User: The site on this glycosyl transferase family 28 C-terminal domain-containing protein from Peribacillus faecalis mixes greasy helical surface with polar loops. How can a nanobody cover the first while satisfying the second?

Target: MMIFVTVGTHEQPFDRLLGAINHYAAEKQLAKEQIVVQKGFSKLDLENVTSEAMYSASQMNSFYNEAEVIISHGGPGSMFPAWLLGKQVIAVPRQNRYKEHVDDHQVEFCKFVEKSGKVICVDDISDLPLAIETVMANSTKIDHQSKTSAFVQRFEKELLLISHQ

Starting nanobody: QVQLVESGGRLVQTGGSLRLSCAASGDTSSTDFLGWFRQAPGKEREFVAAIIVPNGFTYYADSVAGRFTISRDNAKNTVALQMNSLKPEDTAIYYCAAISLPRNAPPLVYWGQGTQVTVSS

Here is the predicted structure of the unmutated complex.
């Protein structure tokens, strides 16, 4: 799984984000399983990604841990789990002008946390592909150091399990 | 170097109210958020509410919005959680947290020891 997307549990749909990630998957010719989306109350048909309205807490935790790229709405509840794992977030704040929220609290929150470097805020959805590729470039640099070590350790563990069958 | 001490957790009836308090001490100068998380038995720790220290803005999990209110007493360096219309699913250990997001370092999170809230049906 390469990308995890979460729109939270808010009743208003977030089709601006969901449509963009579905289109991105097609443009990059990604396998459906490489993008997992918690889509909430959206009724949009997301044929290019794996999606559910809601996932269990255990599944959500696995997705936060496994994803190379985490894309969230602008709610603190979706960002704190990533930060507790030491991961950056691409945040697409819900905006009142798109009828995605009753106010712009998410925009204000994203603006505050962007200063930390822990969040890339995407207000204009046309910037989402660049934000994804920026995080992947940084993640590959950091993950080249730590992911190579983790990959080698996991690979050695799997070989040991096979040899003892 | 932040120390957090929660108080106020107890048994309450469904529909009842409860106020939690958290005293923060030590070097809080770099703290960006003061807030509350909770952990029910067999579940992951989840966000409840937070206050942004510099500007006082508050944020809530959807599951508690409209029922819980976070507030801060700047003079006493305390944060409180007023919990109204309590439900059995609010049963959890409630943790106070101080969170810093330094630009060039990993996030720093300080936790209190937790206070038990039990909501009986």
């Amino acid at each position: 799984m390469m990308i995890f997307v979460t729109v939270g549990t808010h009743e208003q749909p977030f089709d601006r984000l969901l449509g963009a990630i579905n289109h991105y998957a097609a443009e990059k010719q990604l396998a459906k399983e490489q993008i997992v989306v918690q889509k909430g109350f959206s009724k949009l048909d997301l044929e290019n990604v794996t999606s559910e309205a809601m996932y269990s807490a255990s599944q959500m935790n696995s997705f936060y841990n496994e994803a190379e790229v985490i894309i969230s709405h602008g709610g603190p509840g979706s960002m704190f789990p990533a930060w507790l794992l030491g991961k950056q977030v691409i945040a697409v704040p819900r905006q009142n002008r798109y009828k995605e929220h009753v106010d712009d609290h998410q925009v204000e929150f994203c603006k505050f946390v962007e200063k930390s470097g822990k969040v890339i805020c995407v207000d204009d959805i046309s910037d989402l592909p660049l934000a994804i590729e920026t995080v992947m470039a940084n993640s590959t640099k950091i993950d080249h150091q730590s992911k190579t070590s983790a990959f080698v350790q996991r690979f050695e563990k799997e070989l040991l399990l096979i040899s003892h069958q | 170097q932040v120390q957090l001490v929660e108080s106020g957790g107890r048994l309450v009836q469904t529909g009842g109210s409860l106020r939690l308090s958290c005293a923060a001490s030590g070097d809080t100068s770099s703290t960006d958020f003061l807030g509350w998380f909770r952990q029910a038995p067999g579940k992951e720790r989840e966000f409840v509410a937070a206050i942004i220290v510099p500007n006082g803005f508050t944020y809530y999990a959807d599951s508690v919005a409209g029922r819980f209110t976070i507030s801060r007493d700047n003079a006493k360096n305390t944060v409180a959680l007023q919990m109204n219309s309590l439900k059995p699913e609010d049963t959890a250990i409630y943790y106070c947290a101080a969170i810093s997001l330094p630009r060039n370092a990993p996030p720093l999170v300080y936790w209190g020891q937790g206070t038990q809230v039990t909501v009986s049906s």

Model: It needs both shape fit and hydrogen bonds. The target's helices present Phe80, Trp83, Leu84, Phe109 and Phe112, while its loops offer Thr9, His10 and Lys118. All structures and binding changes here are predictions, not measurements. Numbering is sequential along each chain, with no antibody scheme, and each variant is compared with the reference, the best design so far.

User: The nanobody's Ile52, in CDR2, rests against the target's Phe109 and Phe112, and Pro102, in CDR3, hydrogen-bonds through its backbone to the target's Lys118. What does I52G/P102T do?

Model: It underperforms in silico. Gly52 has no lasting contact, Thr102 only grazes the target's Ser116 and Lys118, and the nanobody moves, losing other contacts with His105 and Lys118. Lost hydrophobic bulk or a looser loop could be responsible.

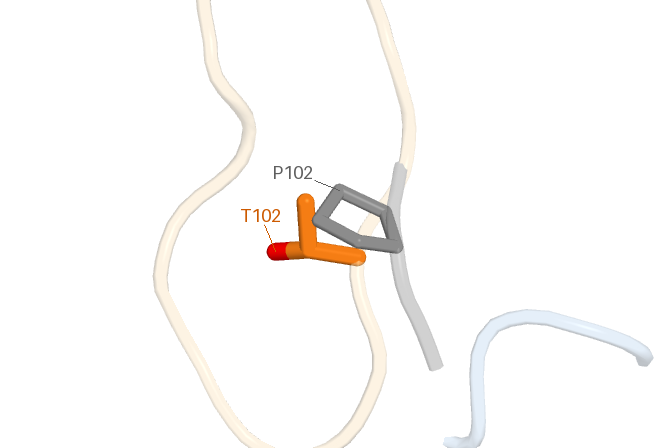
P102T, with the old side chain gray and the new one orange; target residues, blue in these close-ups, are too distant to appear. In every panel, a dashed line is a polar contact in that particular model; the text follows the consensus of the predictions, so the two can differ.

User: In CDR2, Pro54 contacts the target's Phe112, and Tyr59 spans its Pro76, His105 and Phe109. And P54I/Y59I?

Model: This pair underperforms in silico. Ile54 hardly reaches Phe112, Ile59 misses His105, and the binder's Phe33 and Ile52 lose Phe80 and Phe109, respectively. Isoleucine may replace neither tyrosine's broad face nor proline's rigidity.

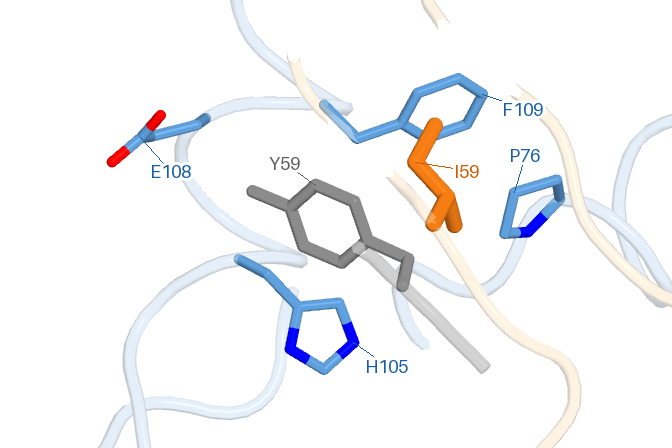
Y59I with the target's Pro76, His105, Glu108 and Phe109.

User: What about L101V/R103A in CDR3? Leu101 lies against the target's Trp83, Ser116 and Lys118, and Arg103 hydrogen-bonds to its Lys115 backbone.

Model: The variant underperforms in silico by a wide margin. Val101 loses Ser116, and Ala103 touches that serine but forfeits the Lys115 bond. Shortening both side chains probably weakens the loop's hold on this helix end.

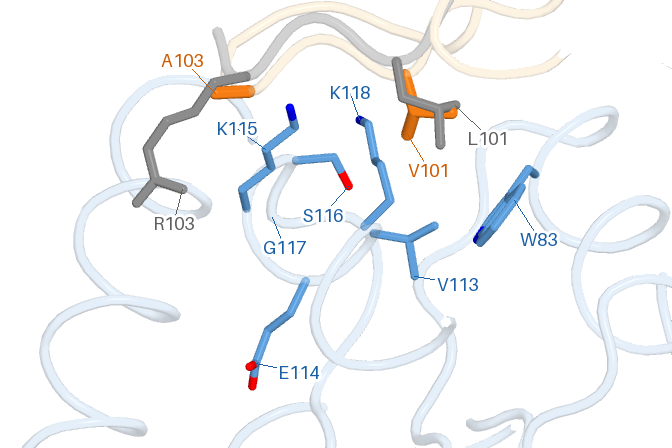
L101V/R103A near the target's Trp83, Lys115, Ser116 and Lys118.

User: CDR3's Leu108 has no persistent target contact. How does L108Y fare?

Model: It underperforms in silico. Tyr108 finds no partner either, but the nanobody settles differently, separating its Phe33 from Phe80 and its Leu101 from Lys118. The effect seems indirect, perhaps through loop shape.

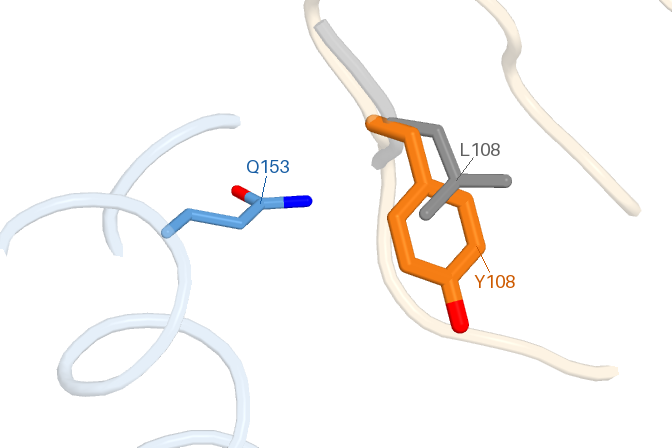
L108Y near the target's Gln153, with the old binder overlaid on the new pose.

User: CDR1's Phe33 touches the target's Phe80, Trp83, Phe109, Phe112 and Val113, and Arg103 has its Lys115 bond. What happens with F33I/R103Y?

Model: It underperforms severely in silico, and the complex cannot be placed reliably. Removing a central aromatic ring is a plausible cause, but so is losing the arginine's hydrogen bond.

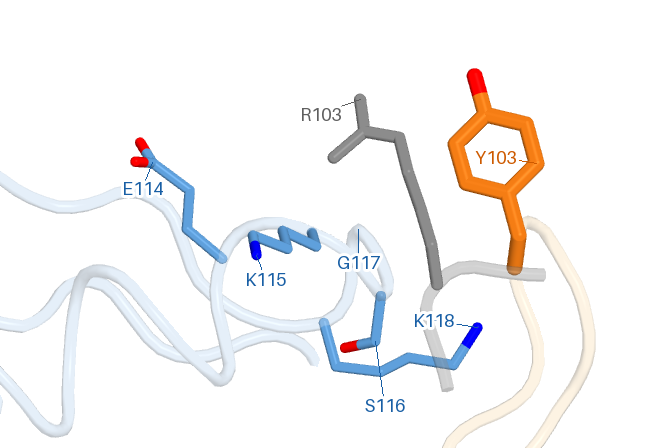
R103Y beside the target's Glu114 through Lys118.

User: CDR2's Phe57 brushes the target's Glu108, and CDR3's Ala105 makes a backbone hydrogen bond to its Lys118. And F57G/A105Y?

Model: This variant outperforms the reference in silico and replaces it. Gly57 makes no stable contact, Tyr105 keeps the backbone bond, and a repositioning loosens the binder's Val109 from Leu84. These contacts do not explain the gain, and neither mutation can be credited alone.

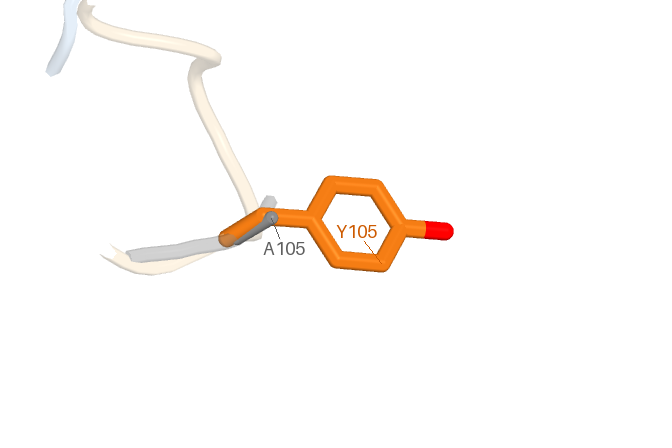
A105Y, with the old binder overlaid on the new pose and no target residue close enough to show.

User: CDR1's Asp32 leans on the target's Phe112, and Ile52 on Phe109 and Phe112. What comes of D32F/I52L?

Model: In silico it underperforms heavily, with no trustworthy binding arrangement. A bulky ring and a differently branched neighbor may crowd Phe112, though that is conjecture.

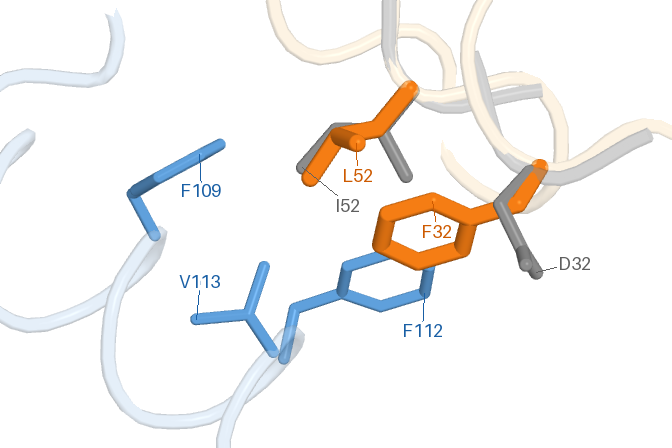
D32F/I52L overlaid on the earlier design's pose, with the target's Phe109, Phe112 and Val113.

User: What of L101I/Y105F? Leu101 contacts the target's Trp83, Ser116 and Lys118, and Tyr105 has the backbone bond to Lys118.

Model: Although both swaps are conservative, the variant greatly underperforms in silico, and its placement is uncertain. Branching nearer the backbone at 101, or losing the hydroxyl at 105, might disturb CDR3.

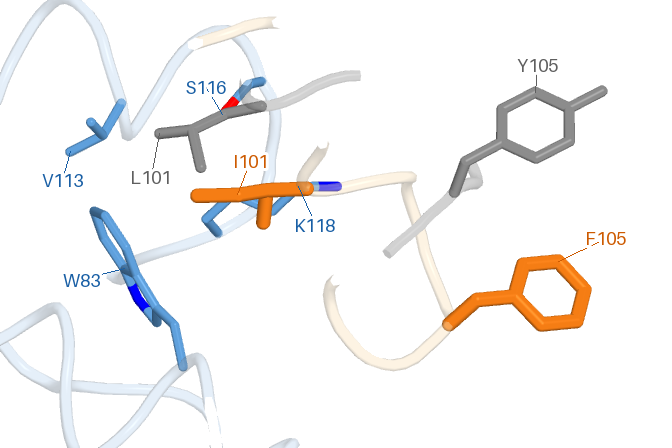
L101I/Y105F with the target's Trp83, Val113, Ser116 and Lys118.

User: CDR3's Pro107 sits against the target's Trp83 and Lys118, while Leu108 stays clear. How does P107L/L108K compare?

Model: It matches the reference in silico and is not carried forward. Leu107 keeps Trp83 and trades Lys118 for Leu84, Lys108 engages nothing, and the binder's Asp62 nestles closer to Thr9. Gains and losses may cancel.

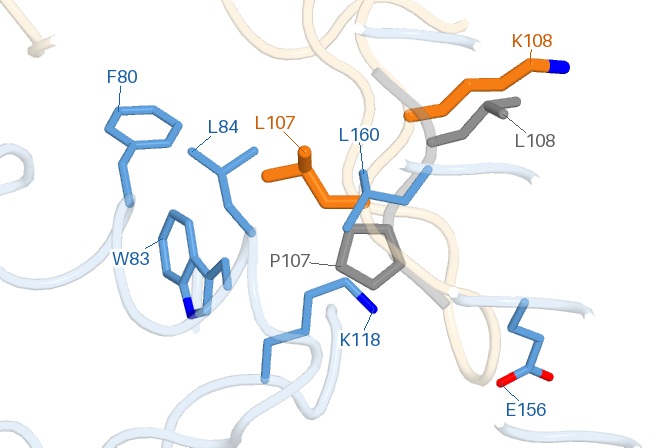
P107L/L108K near the target's Phe80, Trp83, Leu84 and Lys118.

User: Tyr105 bonds to the target's Lys118, and CDR3's Val109 now only skims its Leu84. And Y105D/V109T?

Model: That combination underperforms in silico. Asp105 preserves the backbone bond, the binder's Thr109 and Trp111 meet Leu84, and Arg103 adds a backbone bond to Lys118. The extra contacts leave the decline unexplained, though making two positions more polar could carry a cost.

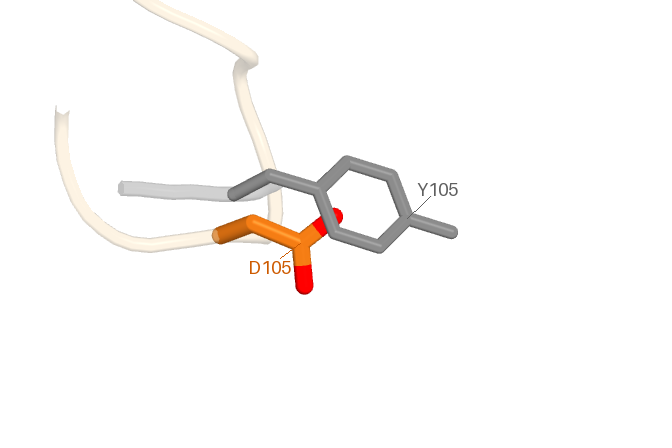
Y105D, with no target residue near enough to draw.

User: What does P107I do alone, replacing the proline that touches the target's Trp83 and Lys118?

Model: It outperforms in silico and becomes the reference, keeping F57G/A105Y. As the nanobody adjusts, Ile107 gives up Lys118 and covers Phe80, Trp83 and Leu84. Its branched hydrocarbon probably fills this greasy patch better than proline's compact ring.

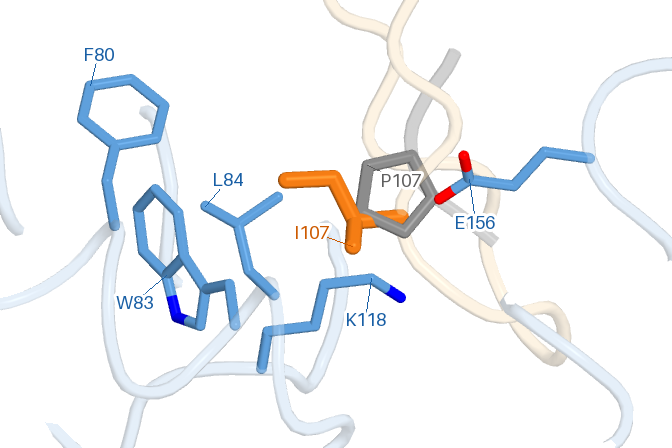
P107I among the target's Phe80, Trp83, Leu84, Lys118 and Glu156.

User: Ile52 contacts the target's Phe109 and Phe112, and CDR3's Pro106 grazes its Lys118. What about I52V/P106D?

Model: The variant underperforms in silico. Val52 loses Phe109, and Asp106 makes only glancing contact with the target's Gly86 and Lys118. Valine may be too short, while aspartate sacrifices rigidity without gaining a salt bridge.

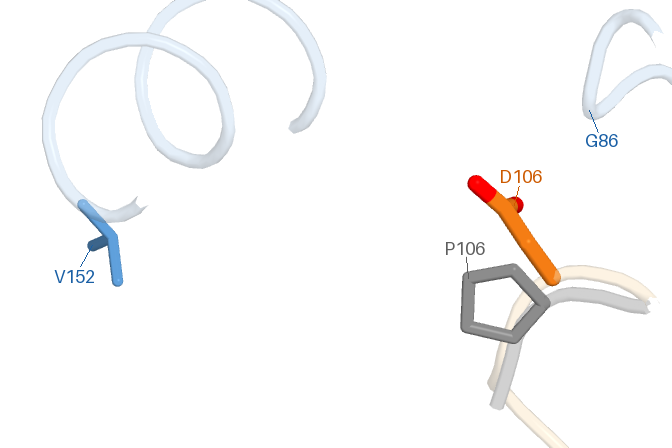
P106D near the target's Gly86 and Val152.

User: And D32G/Y105F, where Asp32 rests on the target's Phe112 and Tyr105 bonds to Lys118?

Model: It underperforms sharply in silico. Gly32 scarcely touches Phe112. Phe105 retains the backbone bond, but the binder's Leu101 slips off Lys118 and Ile107 off Leu84. Y105F has now appeared in two large losses, which casts suspicion on removing the hydroxyl without isolating it.

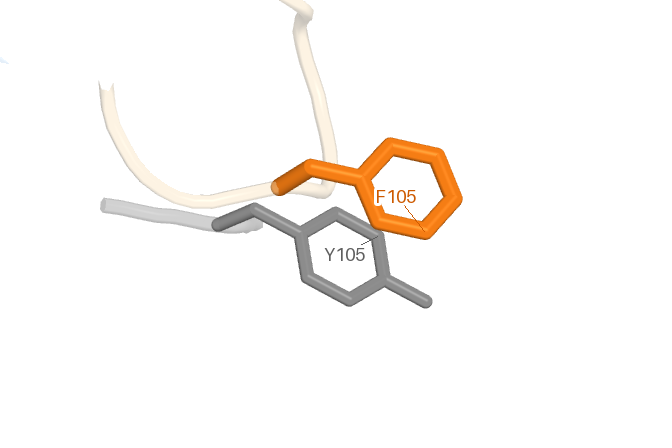
Y105F, with no target residue within drawing range.

User: Leu108 is away from the target, and Val109 just reaches its Leu84. How does L108N/V109T do?

Model: In silico, it underperforms by a large amount. The nanobody reorients, yet Asn108 remains unengaged and Thr109 still skims Leu84, so direct contacts offer little explanation. These hydrophobic residues might support CDR3 itself, although lysine at 108 is tolerated alongside P107L.

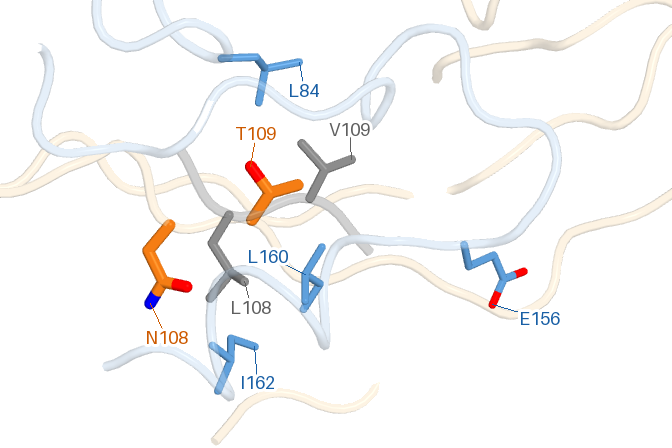
L108N/V109T near the target's Leu84, Glu156, Leu160 and Ile162.

User: CDR2's Asn55 lightly touches the target's Phe112. What does N55L bring?

Model: It underperforms in silico. Leu55 makes no sustained contact, and the binder's Ile52 loses Phe109 while Pro54 loses Phe112. Asparagine often stabilizes turns, so it may position these neighbors.

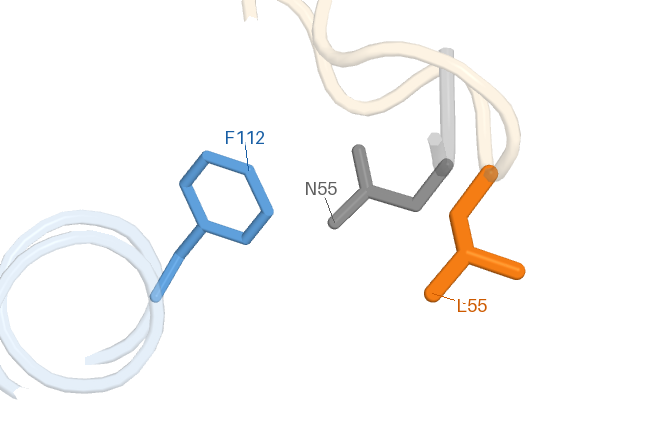
N55L beside the target's Phe112.

User: Ile107 covers the target's Phe80, Trp83 and Leu84. And I107L?

Model: The isomer underperforms in silico. Leu107 holds Trp83 and Leu84 but misses Phe80, as it does in P107L/L108K. Reaching that ring appears to depend on isoleucine's branching.

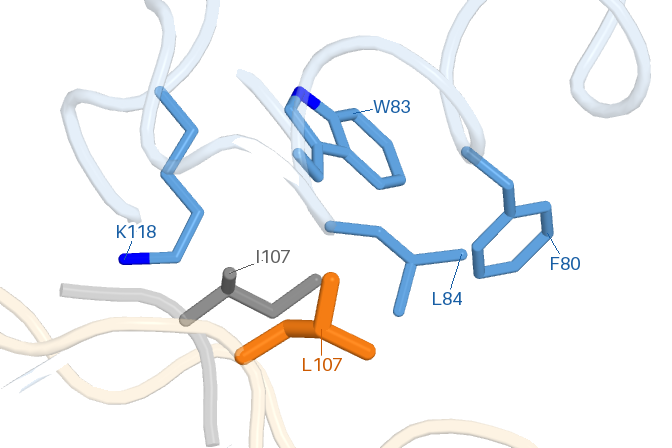
I107L with the target's Phe80, Trp83, Leu84 and Lys118.

User: Which design is best overall?

Model: F57G/A105Y/P107I, which far outperforms the starting nanobody in silico and has a confidently predicted interface.

Final nanobody: QVQLVESGGRLVQTGGSLRLSCAASGDTSSTDFLGWFRQAPGKEREFVAAIIVPNGGTYYADSVAGRFTISRDNAKNTVALQMNSLKPEDTAIYYCAAISLPRNYPILVYWGQGTQVTVSS

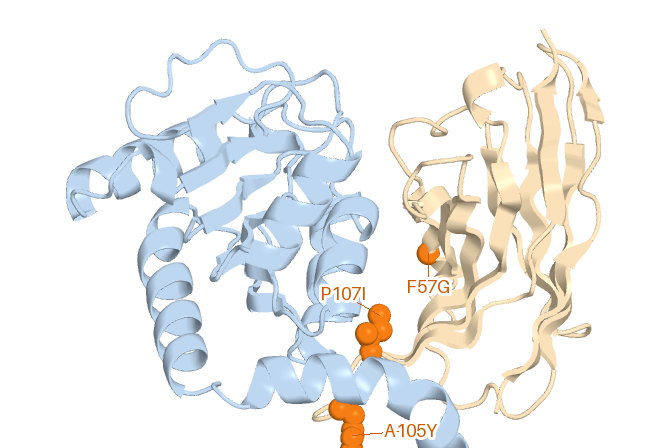
The final complex, with the target pale blue, the binder pale orange and the mutated side chains as orange spheres.

User: What does this target want from a binder?

Model: The predictions favor closely fitted hydrophobic side chains edged by hydrogen bonds. The clearest preference is the binder's Ile107, over proline or leucine, against the target's Phe80, Trp83 and Leu84. The binder's Phe37, Phe47 and Ile99 also cover Phe80, while aromatic Phe33 and Tyr59, with Ile52 and Pro54, cover the Phe109 and Phe112 region.

At the rim, the binder's Leu101 lies between Trp83 and Lys118, and Asp32 meets Phe112. Asp62 hydrogen-bonds to Thr9 and His10, Arg103 to the Lys115 backbone, and the backbones of Pro102 and Tyr105 to Lys118. Gly57 and Tyr105 are favored as a pair.

The predictions discourage leucine at 55 and tyrosine at 108, where added bulk disturbs contacts elsewhere. With less certainty, because the mutations come in pairs, they also discourage trimming or reshaping Phe33, Ile52, Tyr59 and Leu101, replacing Asp32, Arg103 or Tyr105, and making Val109 polar.